The target is a TIGR01244 family phosphatase from Rhizobium, possibly just one domain of the full protein. Its binding site consists mostly of loops, together with a helical stretch and one strand residue.

Target sequence: MHRILPPKEPQMSIRSIDPSFHVTSQIKPSQLREIAELGFKTVICMRPDKEGFLQPSFEEVEEAARGAGLEAHYLPVIPGSISFDQARQLKELLANQSGPILAYCASGMRCVAAYDLAKRA

Starting minibinder, 89 residues: SEKERYKREMIEMLKGIREKYKDDKLVRMAAENIIKALKAEPFNILKAFDEAAELKEALEYYEKKKGVSLSEGTRRAMERIEALLFKLL

This is the structural model for those sequences.
Amino acid sequence: MHRILPPKEPQMSIRSIDPSFHVTSQIKPSQLREIAELGFKTVICMRPDKEGFLQPSFEEVEEAARGAGLEAHYLPVIPGSISFDQARQLKELLANQSGPILAYCASGMRCVAAYDLAKRA
Amino acid sequence: SEKERYKREMIEMLKGIREKYKDDKLVRMAAENIIKALKAEPFNILKAFDEAAELKEALEYYEKKKGVSLSEGTRRAMERIEALLFKLL
């Protein structure tokens, strides 16, 4: 009964905002294959490089995403300081993607705020 | 107010984490940063969420580095802090 199968459960807490847009906390390069297997086509990094001490760079995430067949985009957002220009850029990314998007920052909450603003722009 | 009560509850739990893990600079600093975000005027909820994520990462790194599991009390405190942050949205 308690035979352990290889772990397939993701260590990520993904929150679905709508069918096309999902958010999560910081992604590690090792997770991009799992993200692709979940059906995502695009990741959007909204966390500026060098924000957290243990933070992978966007380049590291981008390289791993490419290896897994995912697109990766860099749209850094400072907490509490989301500009109209950033909202417009996100809106353009949303319009140009054909599959579900996984956006991340440190906690995912900047991604939610940016998405809300992009829908209103 | 209820919002201030939530912040005080979180701060007390964070002080406990800071003391319990005082030998680890990353955990200590991350706990302090949430406390500062909760006390900041004006209050920036997005910053508070980001600092809580940093503490979670610091604690996960602590577990890996020391080869231990976090205490149940620490796990419950982190869950409660996240829940209270959502109540502040």

On the target, the loops present R47, E51, F53, L54, P79, A106 and S107, the helical stretch includes M109 and R110, and the strand supplies R15. All structures and binding effects here are computed predictions, with no experimental measurements behind them. Each mutant is made from the best binder so far, called the template, and compared with it. Residues belong to the binder unless assigned to the target.

## Mutant 1: V68A/F86K

Loop residue V68 has no steady target contact, while F86 in helix 4 rests against target R15 and M109. What happens with alanine and lysine in their places?

The mutant is a poorer predicted binder. Neither new residue holds a contact, and K64 now lies near the like-charged target K28. Lost aromatic packing is a plausible cause, though the mutations are not tested separately.

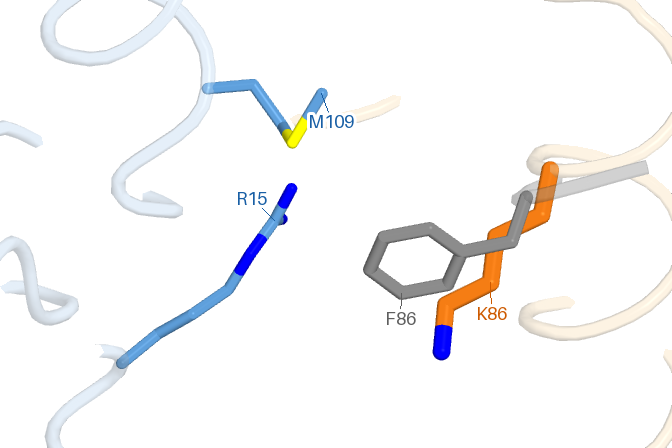
F86K beside target R15 and M109, with the old side chain gray, the new one orange and target residues blue. Throughout, dashed lines are the polar contacts of just the one model drawn; a bond that most other predictions lack is treated as absent in the text.

## Mutant 2: D50L

D50 in helix 3 forms a salt bridge with target R110, hydrogen-bonds to target S107 and touches target A106, but sits near the negative target E51. How does leucine fare?

It is strongly disfavored by the calculation, which finds no reliable binding pose. Losing the carboxylate's polar partners probably outweighs any relief from repulsion.

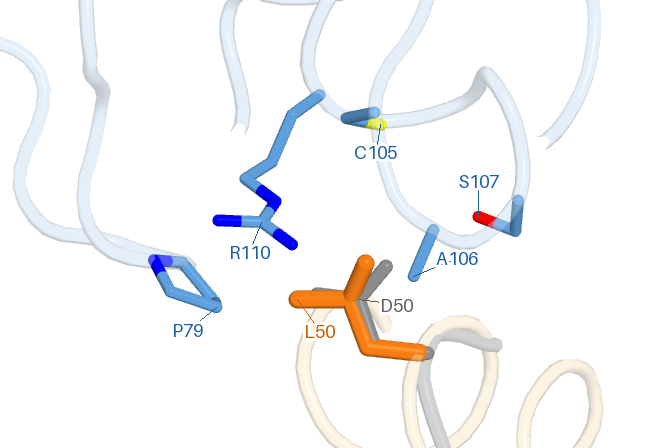
D50L overlaid on the template's pose, with target A106, S107 and R110.

## Mutant 3: L46K/F49Y

L46 and F49 in helix 3 both lie against target M109. What do lysine and tyrosine do here?

Together they are predicted to weaken binding greatly. The binder cannot be placed with confidence, perhaps because both mutations bring polar groups to a nonpolar contact.

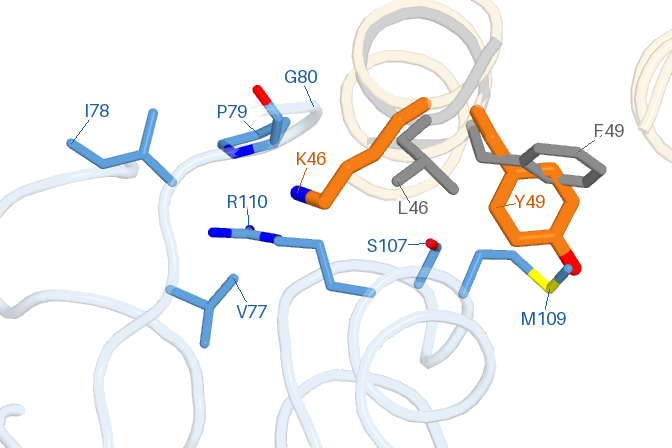
L46K/F49Y overlaid on the template's pose, with target P79, M109 and R110.

## Mutant 4: N44L

Loop residue N44 grazes target P79 and G80. What is the effect of leucine?

The mutation is predicted to be deleterious. L44 makes no lasting contact, so it may expose a hydrophobic group where a polar one suited the loop.

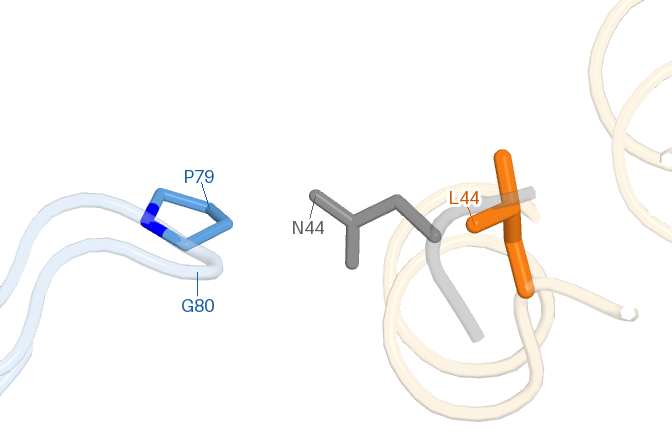
N44L near target P79 and G80.

## Mutant 5: A40K/K47R

A40, in a loop, has no steady target partner, and K47 in helix 3 brushes target P79. How do lysine and arginine compare?

The pair is predicted to be neutral and is not kept. The new arginine packs against target P79, with no apparent net benefit.

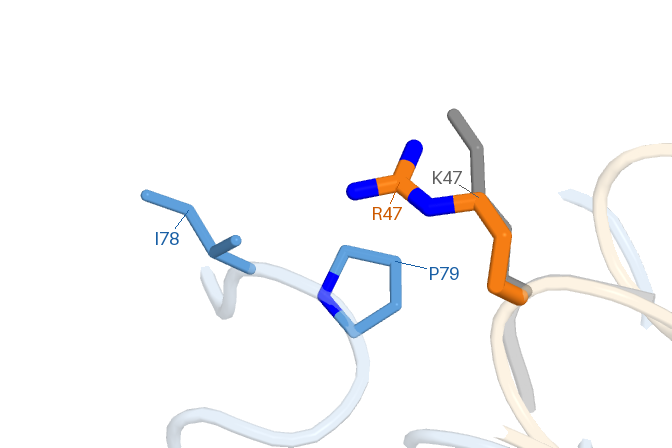
K47R beside target I78 and P79.

## Mutant 6: A53L

A53 in helix 3 sits against target A106 and S107. What follows from enlarging it to leucine?

The result is a far poorer predicted binder. No dependable pose emerges, suggesting that the helix approaches this target loop too closely to fit leucine.

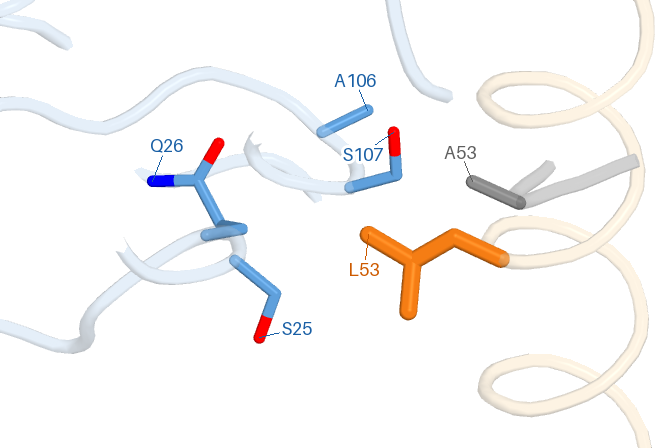
A53L overlaid on the template's pose, with target Q26, A106 and S107.

## Mutant 7: L26A/L46F

L26 in helix 2 contacts target F53, and L46 contacts target M109. What if the first shrinks and the second grows?

The combination is disfavored by the calculation. F46 reaches target A113 as well as M109, while A26 loses its contact. Either that loss or the bulkier ring could be responsible.

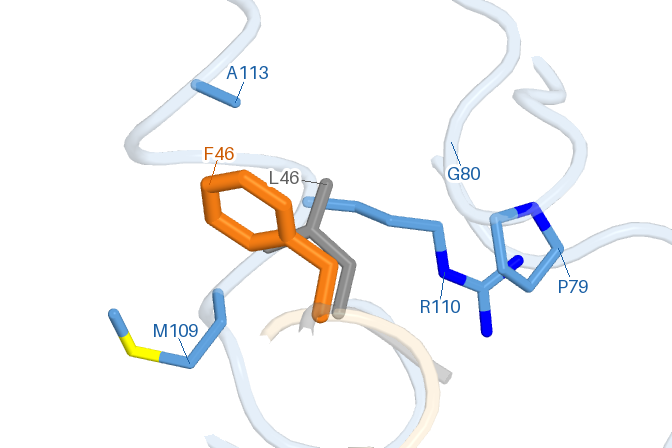
L46F among target P79, M109 and A113.

## Mutant 8: F49Y

F49 leans on target M109. What does adding a hydroxyl do on its own?

It is predicted to weaken binding. Y49 touches target S107 and M109, but F86 loses its contact with that methionine. The hydroxyl may disturb the shared packing around it.

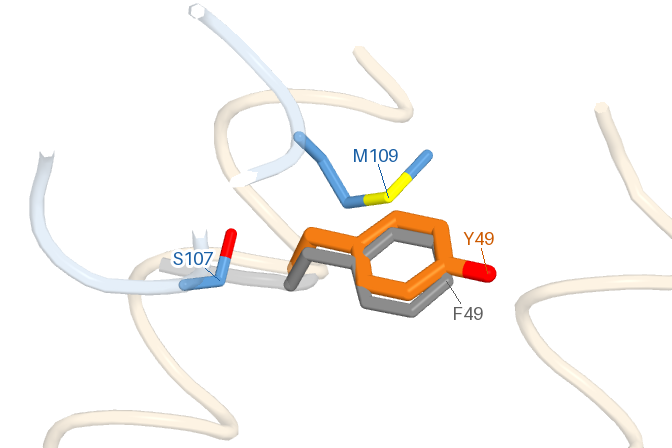
F49Y with target S107 and M109.

## Mutant 9: K47R/Y61E

In helix 3, K47 skims target P79 and Y61 rests on target L54. How do arginine and glutamate fare?

Predicted binding is about unchanged, and the template stays. Both new residues touch those partners only lightly, while N44 gains a hydrogen bond to the backbone of target P79. The tyrosine ring seems dispensable in this combination.

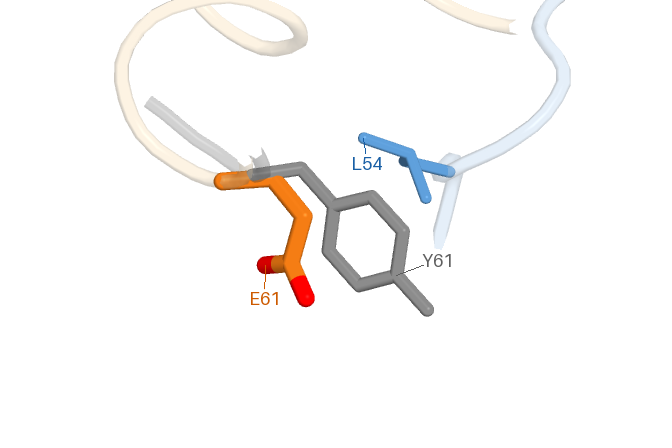
Y61E next to target L54.

## Mutant 10: K47M/Y61L

What if the same residues, K47 at the edge of target P79 and Y61 against target L54, become methionine and leucine?

This mutant is a poorer predicted binder. M47 has no steady contact, and L61 only grazes target L54. Both may leave nonpolar surface unburied, though their effects cannot be separated.

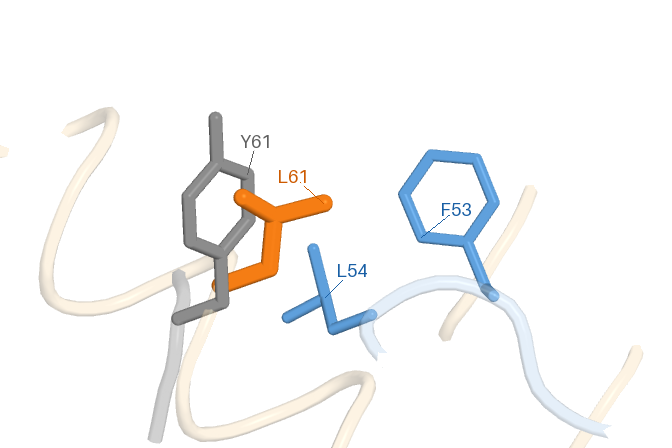
Y61L near target F53 and L54.

## Mutant 11: A53G

The methyl group of A53 meets target A106 and S107. What happens without it?

Glycine is predicted to be highly deleterious, and the binder's placement becomes uncertain. It probably sacrifices both packing and helix stability. With leucine also disfavored, the position appears closely fitted to alanine.

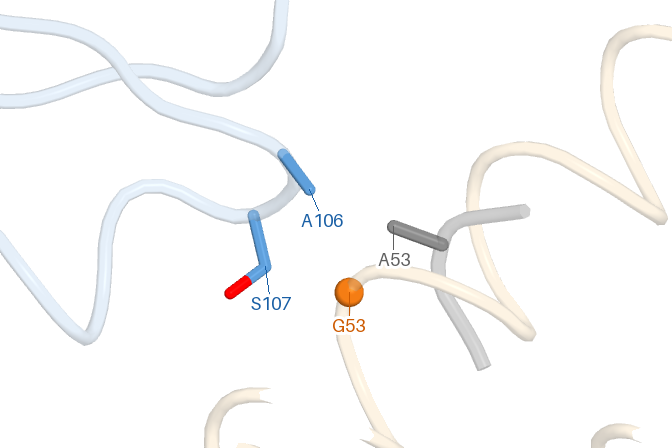
A53G opposite target A106 and S107.

## Mutant 12: F49S

F49 lays its ring against target M109. How does a small, polar serine compare?

The calculation disfavors it. S49 still touches target M109, but the binder shifts: Y61 gains target F53, L89 gains target V112, and D50 loses target A106 and S107. The ring likely helps seat the helix.

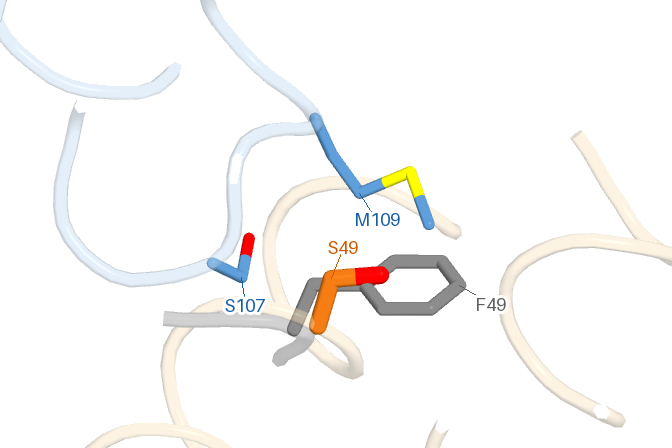
F49S with target S107 and M109.

## Mutant 13: K47L/E54Y

K47 lightly touches target P79, and E54 in helix 3 forms a salt bridge with target R47. What comes of removing both charges?

The change is predicted to be neutral and is not carried forward. L47 has no steady contact, while Y54 packs against and hydrogen-bonds to target E51. D50 loses its contacts with target A106 and S107 but also escapes target E51, so gains and losses may cancel.

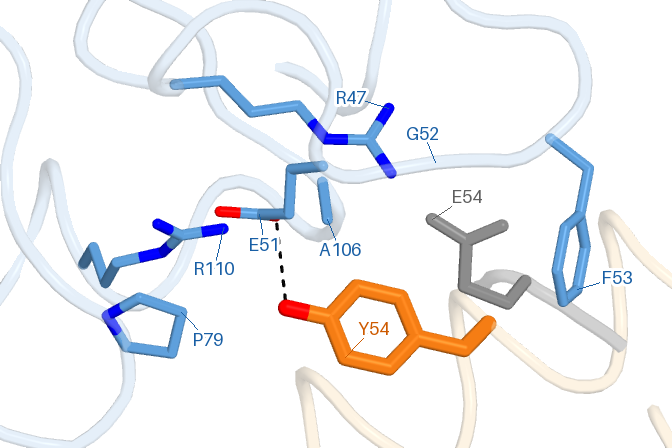
E54Y among target R47, E51 and F53.

## Mutant 14: L89W

L89, in the binder's terminal loop, touches target M109. What does tryptophan do there?

It is predicted to strengthen binding, and this mutant becomes the template. W89 spans target M109 and V112, and L46 gains contact with target R110. The broad ring probably covers more of this nonpolar patch.

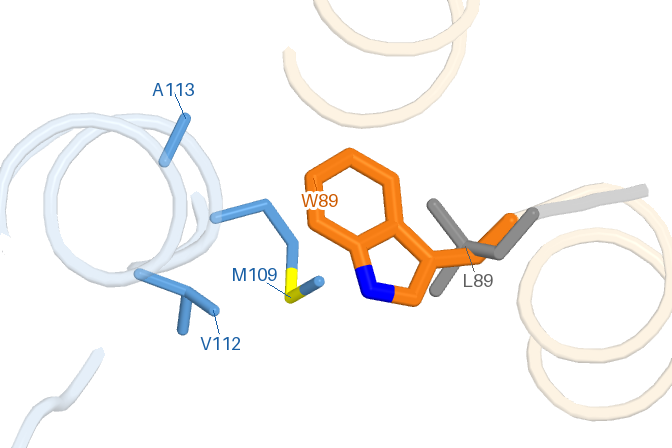
L89W with target M109, V112 and A113.

## Mutant 15: D50V

In the new template, D50 pairs with target R110, touches target A106 and remains near target E51. How does valine fare?

The mutant is a much poorer predicted binder, with no trustworthy pose. Valine cannot form the salt bridge, and its branching may also suit the helix poorly.

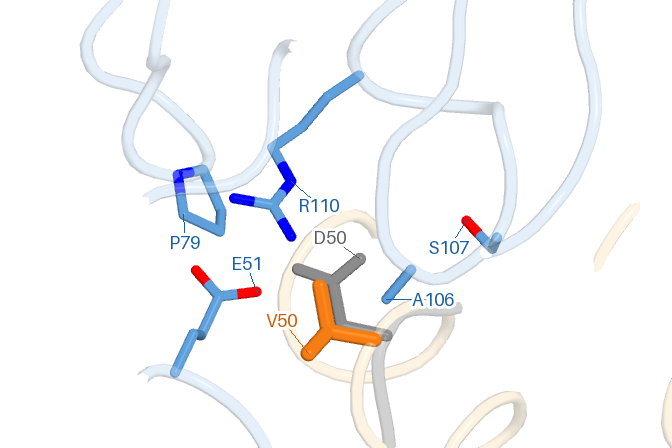
D50V overlaid on the template's pose, with target E51, A106 and R110.

## Mutant 16: L14A/Y61E

L14 in helix 1 has no steady target contact, and Y61 lies on target L54. What results from alanine and glutamate?

The pair is favored by the calculation, and both mutations enter the template. A14 stays off the interface, while E61 and now E57 pack against target L54, presumably through their methylene groups. Y61E was part of a neutral pair earlier, so neither mutation can take the credit alone.

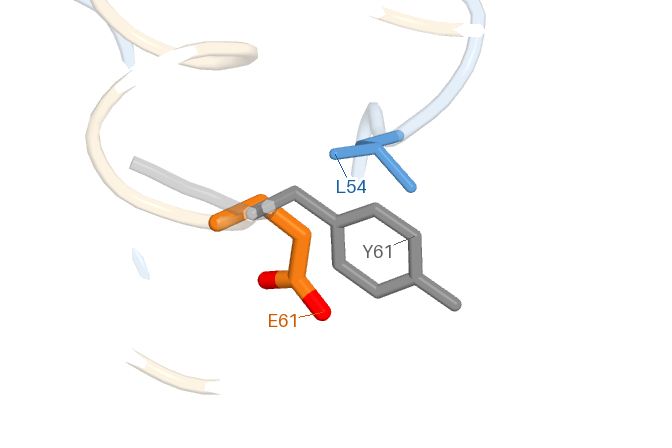
Y61E beside target L54.

## Mutant 17: D50I

D50 still pairs with target R110, next to target A106 and E51. What about isoleucine?

It is predicted to weaken binding sharply, leaving no convincing pose. As with leucine and valine, the missing carboxylate is the likely cause.

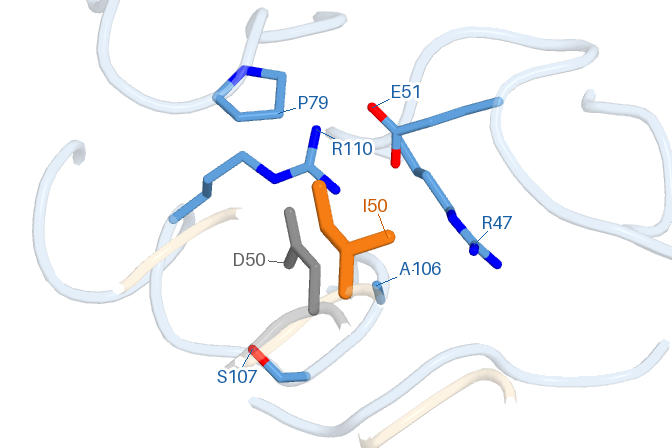
D50I among target E51, A106 and R110.

## Mutant 18: A58V

A58 in helix 3 makes no steady contact with the target. Does valine change anything?

The mutation is predicted to be beneficial and joins the template. V58 just reaches target F53 and L54, while E54 gains packing against target G52 and a hydrogen bond to the backbone of target F53. The extra bulk may settle the helix against this loop.

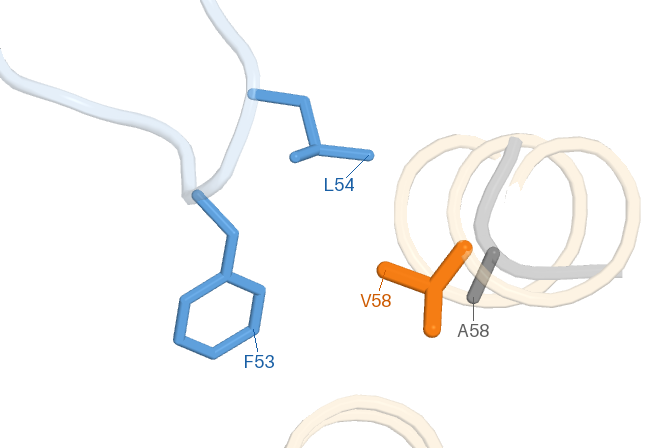
A58V near target F53 and L54.

## Mutant 19: V58A/W89L

V58 brushes target F53 and L54, and W89 now rests on target M109. What happens when both revert to their starting residues?

The calculation strongly disfavors the reversion. A58 has no steady contact, though L89 retains target M109. A53 loses target A106 and E54 loses target G52, which new contacts from L26 to target L54 and D50 to target S107 apparently cannot offset. This agrees with the separate predicted gains from L89W and A58V.

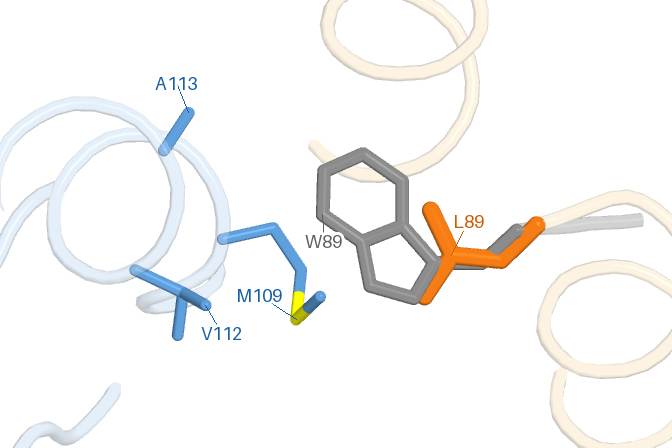
W89L with target M109, V112 and A113.

## The final design

The best design is mutant 18, which carries L14A/A58V/Y61E/L89W. It is a far better predicted binder than the starting design, and its interface is modelled with confidence.

Final sequence: SEKERYKREMIEMAKGIREKYKDDKLVRMAAENIIKALKAEPFNILKAFDEAAELKEVLEEYEKKKGVSLSEGTRRAMERIEALLFKLW

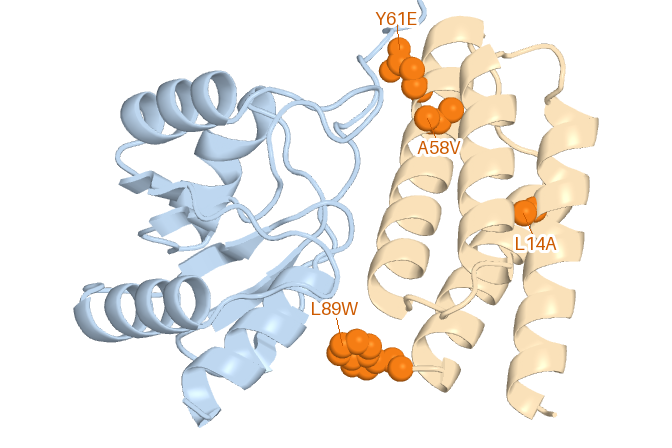
The final complex, with the target pale blue, the binder pale orange and side chains that differ from the start as orange spheres.

## What this target wants from a binder

The predictions favor an interface built on helix 3, with aspartate at position 50 pairing with target R110 and alanine at 53 fitting against target A106 and S107.

Around target M109, they favor a hydrophobic cluster of L46, F49, F86 and W89. Single mutations support phenylalanine at 49 and tryptophan at 89, while the evidence for 46 and 86 comes only from pairs.

At target F53 and L54, valine is preferred to alanine at binder position 58. In the final model, L26 and M29 cover target F53, and E57 and E61 meet target L54. E54 engages target R47 and the loop backbone, although positions 47, 54 and 61 of the binder each tolerate some substitutions in pairs.

The predictions argue most strongly against a hydrophobic residue at 50 and against leucine or glycine at 53. They also disfavor leucine at 44 and the polar or charged replacements tried in the cluster around target M109.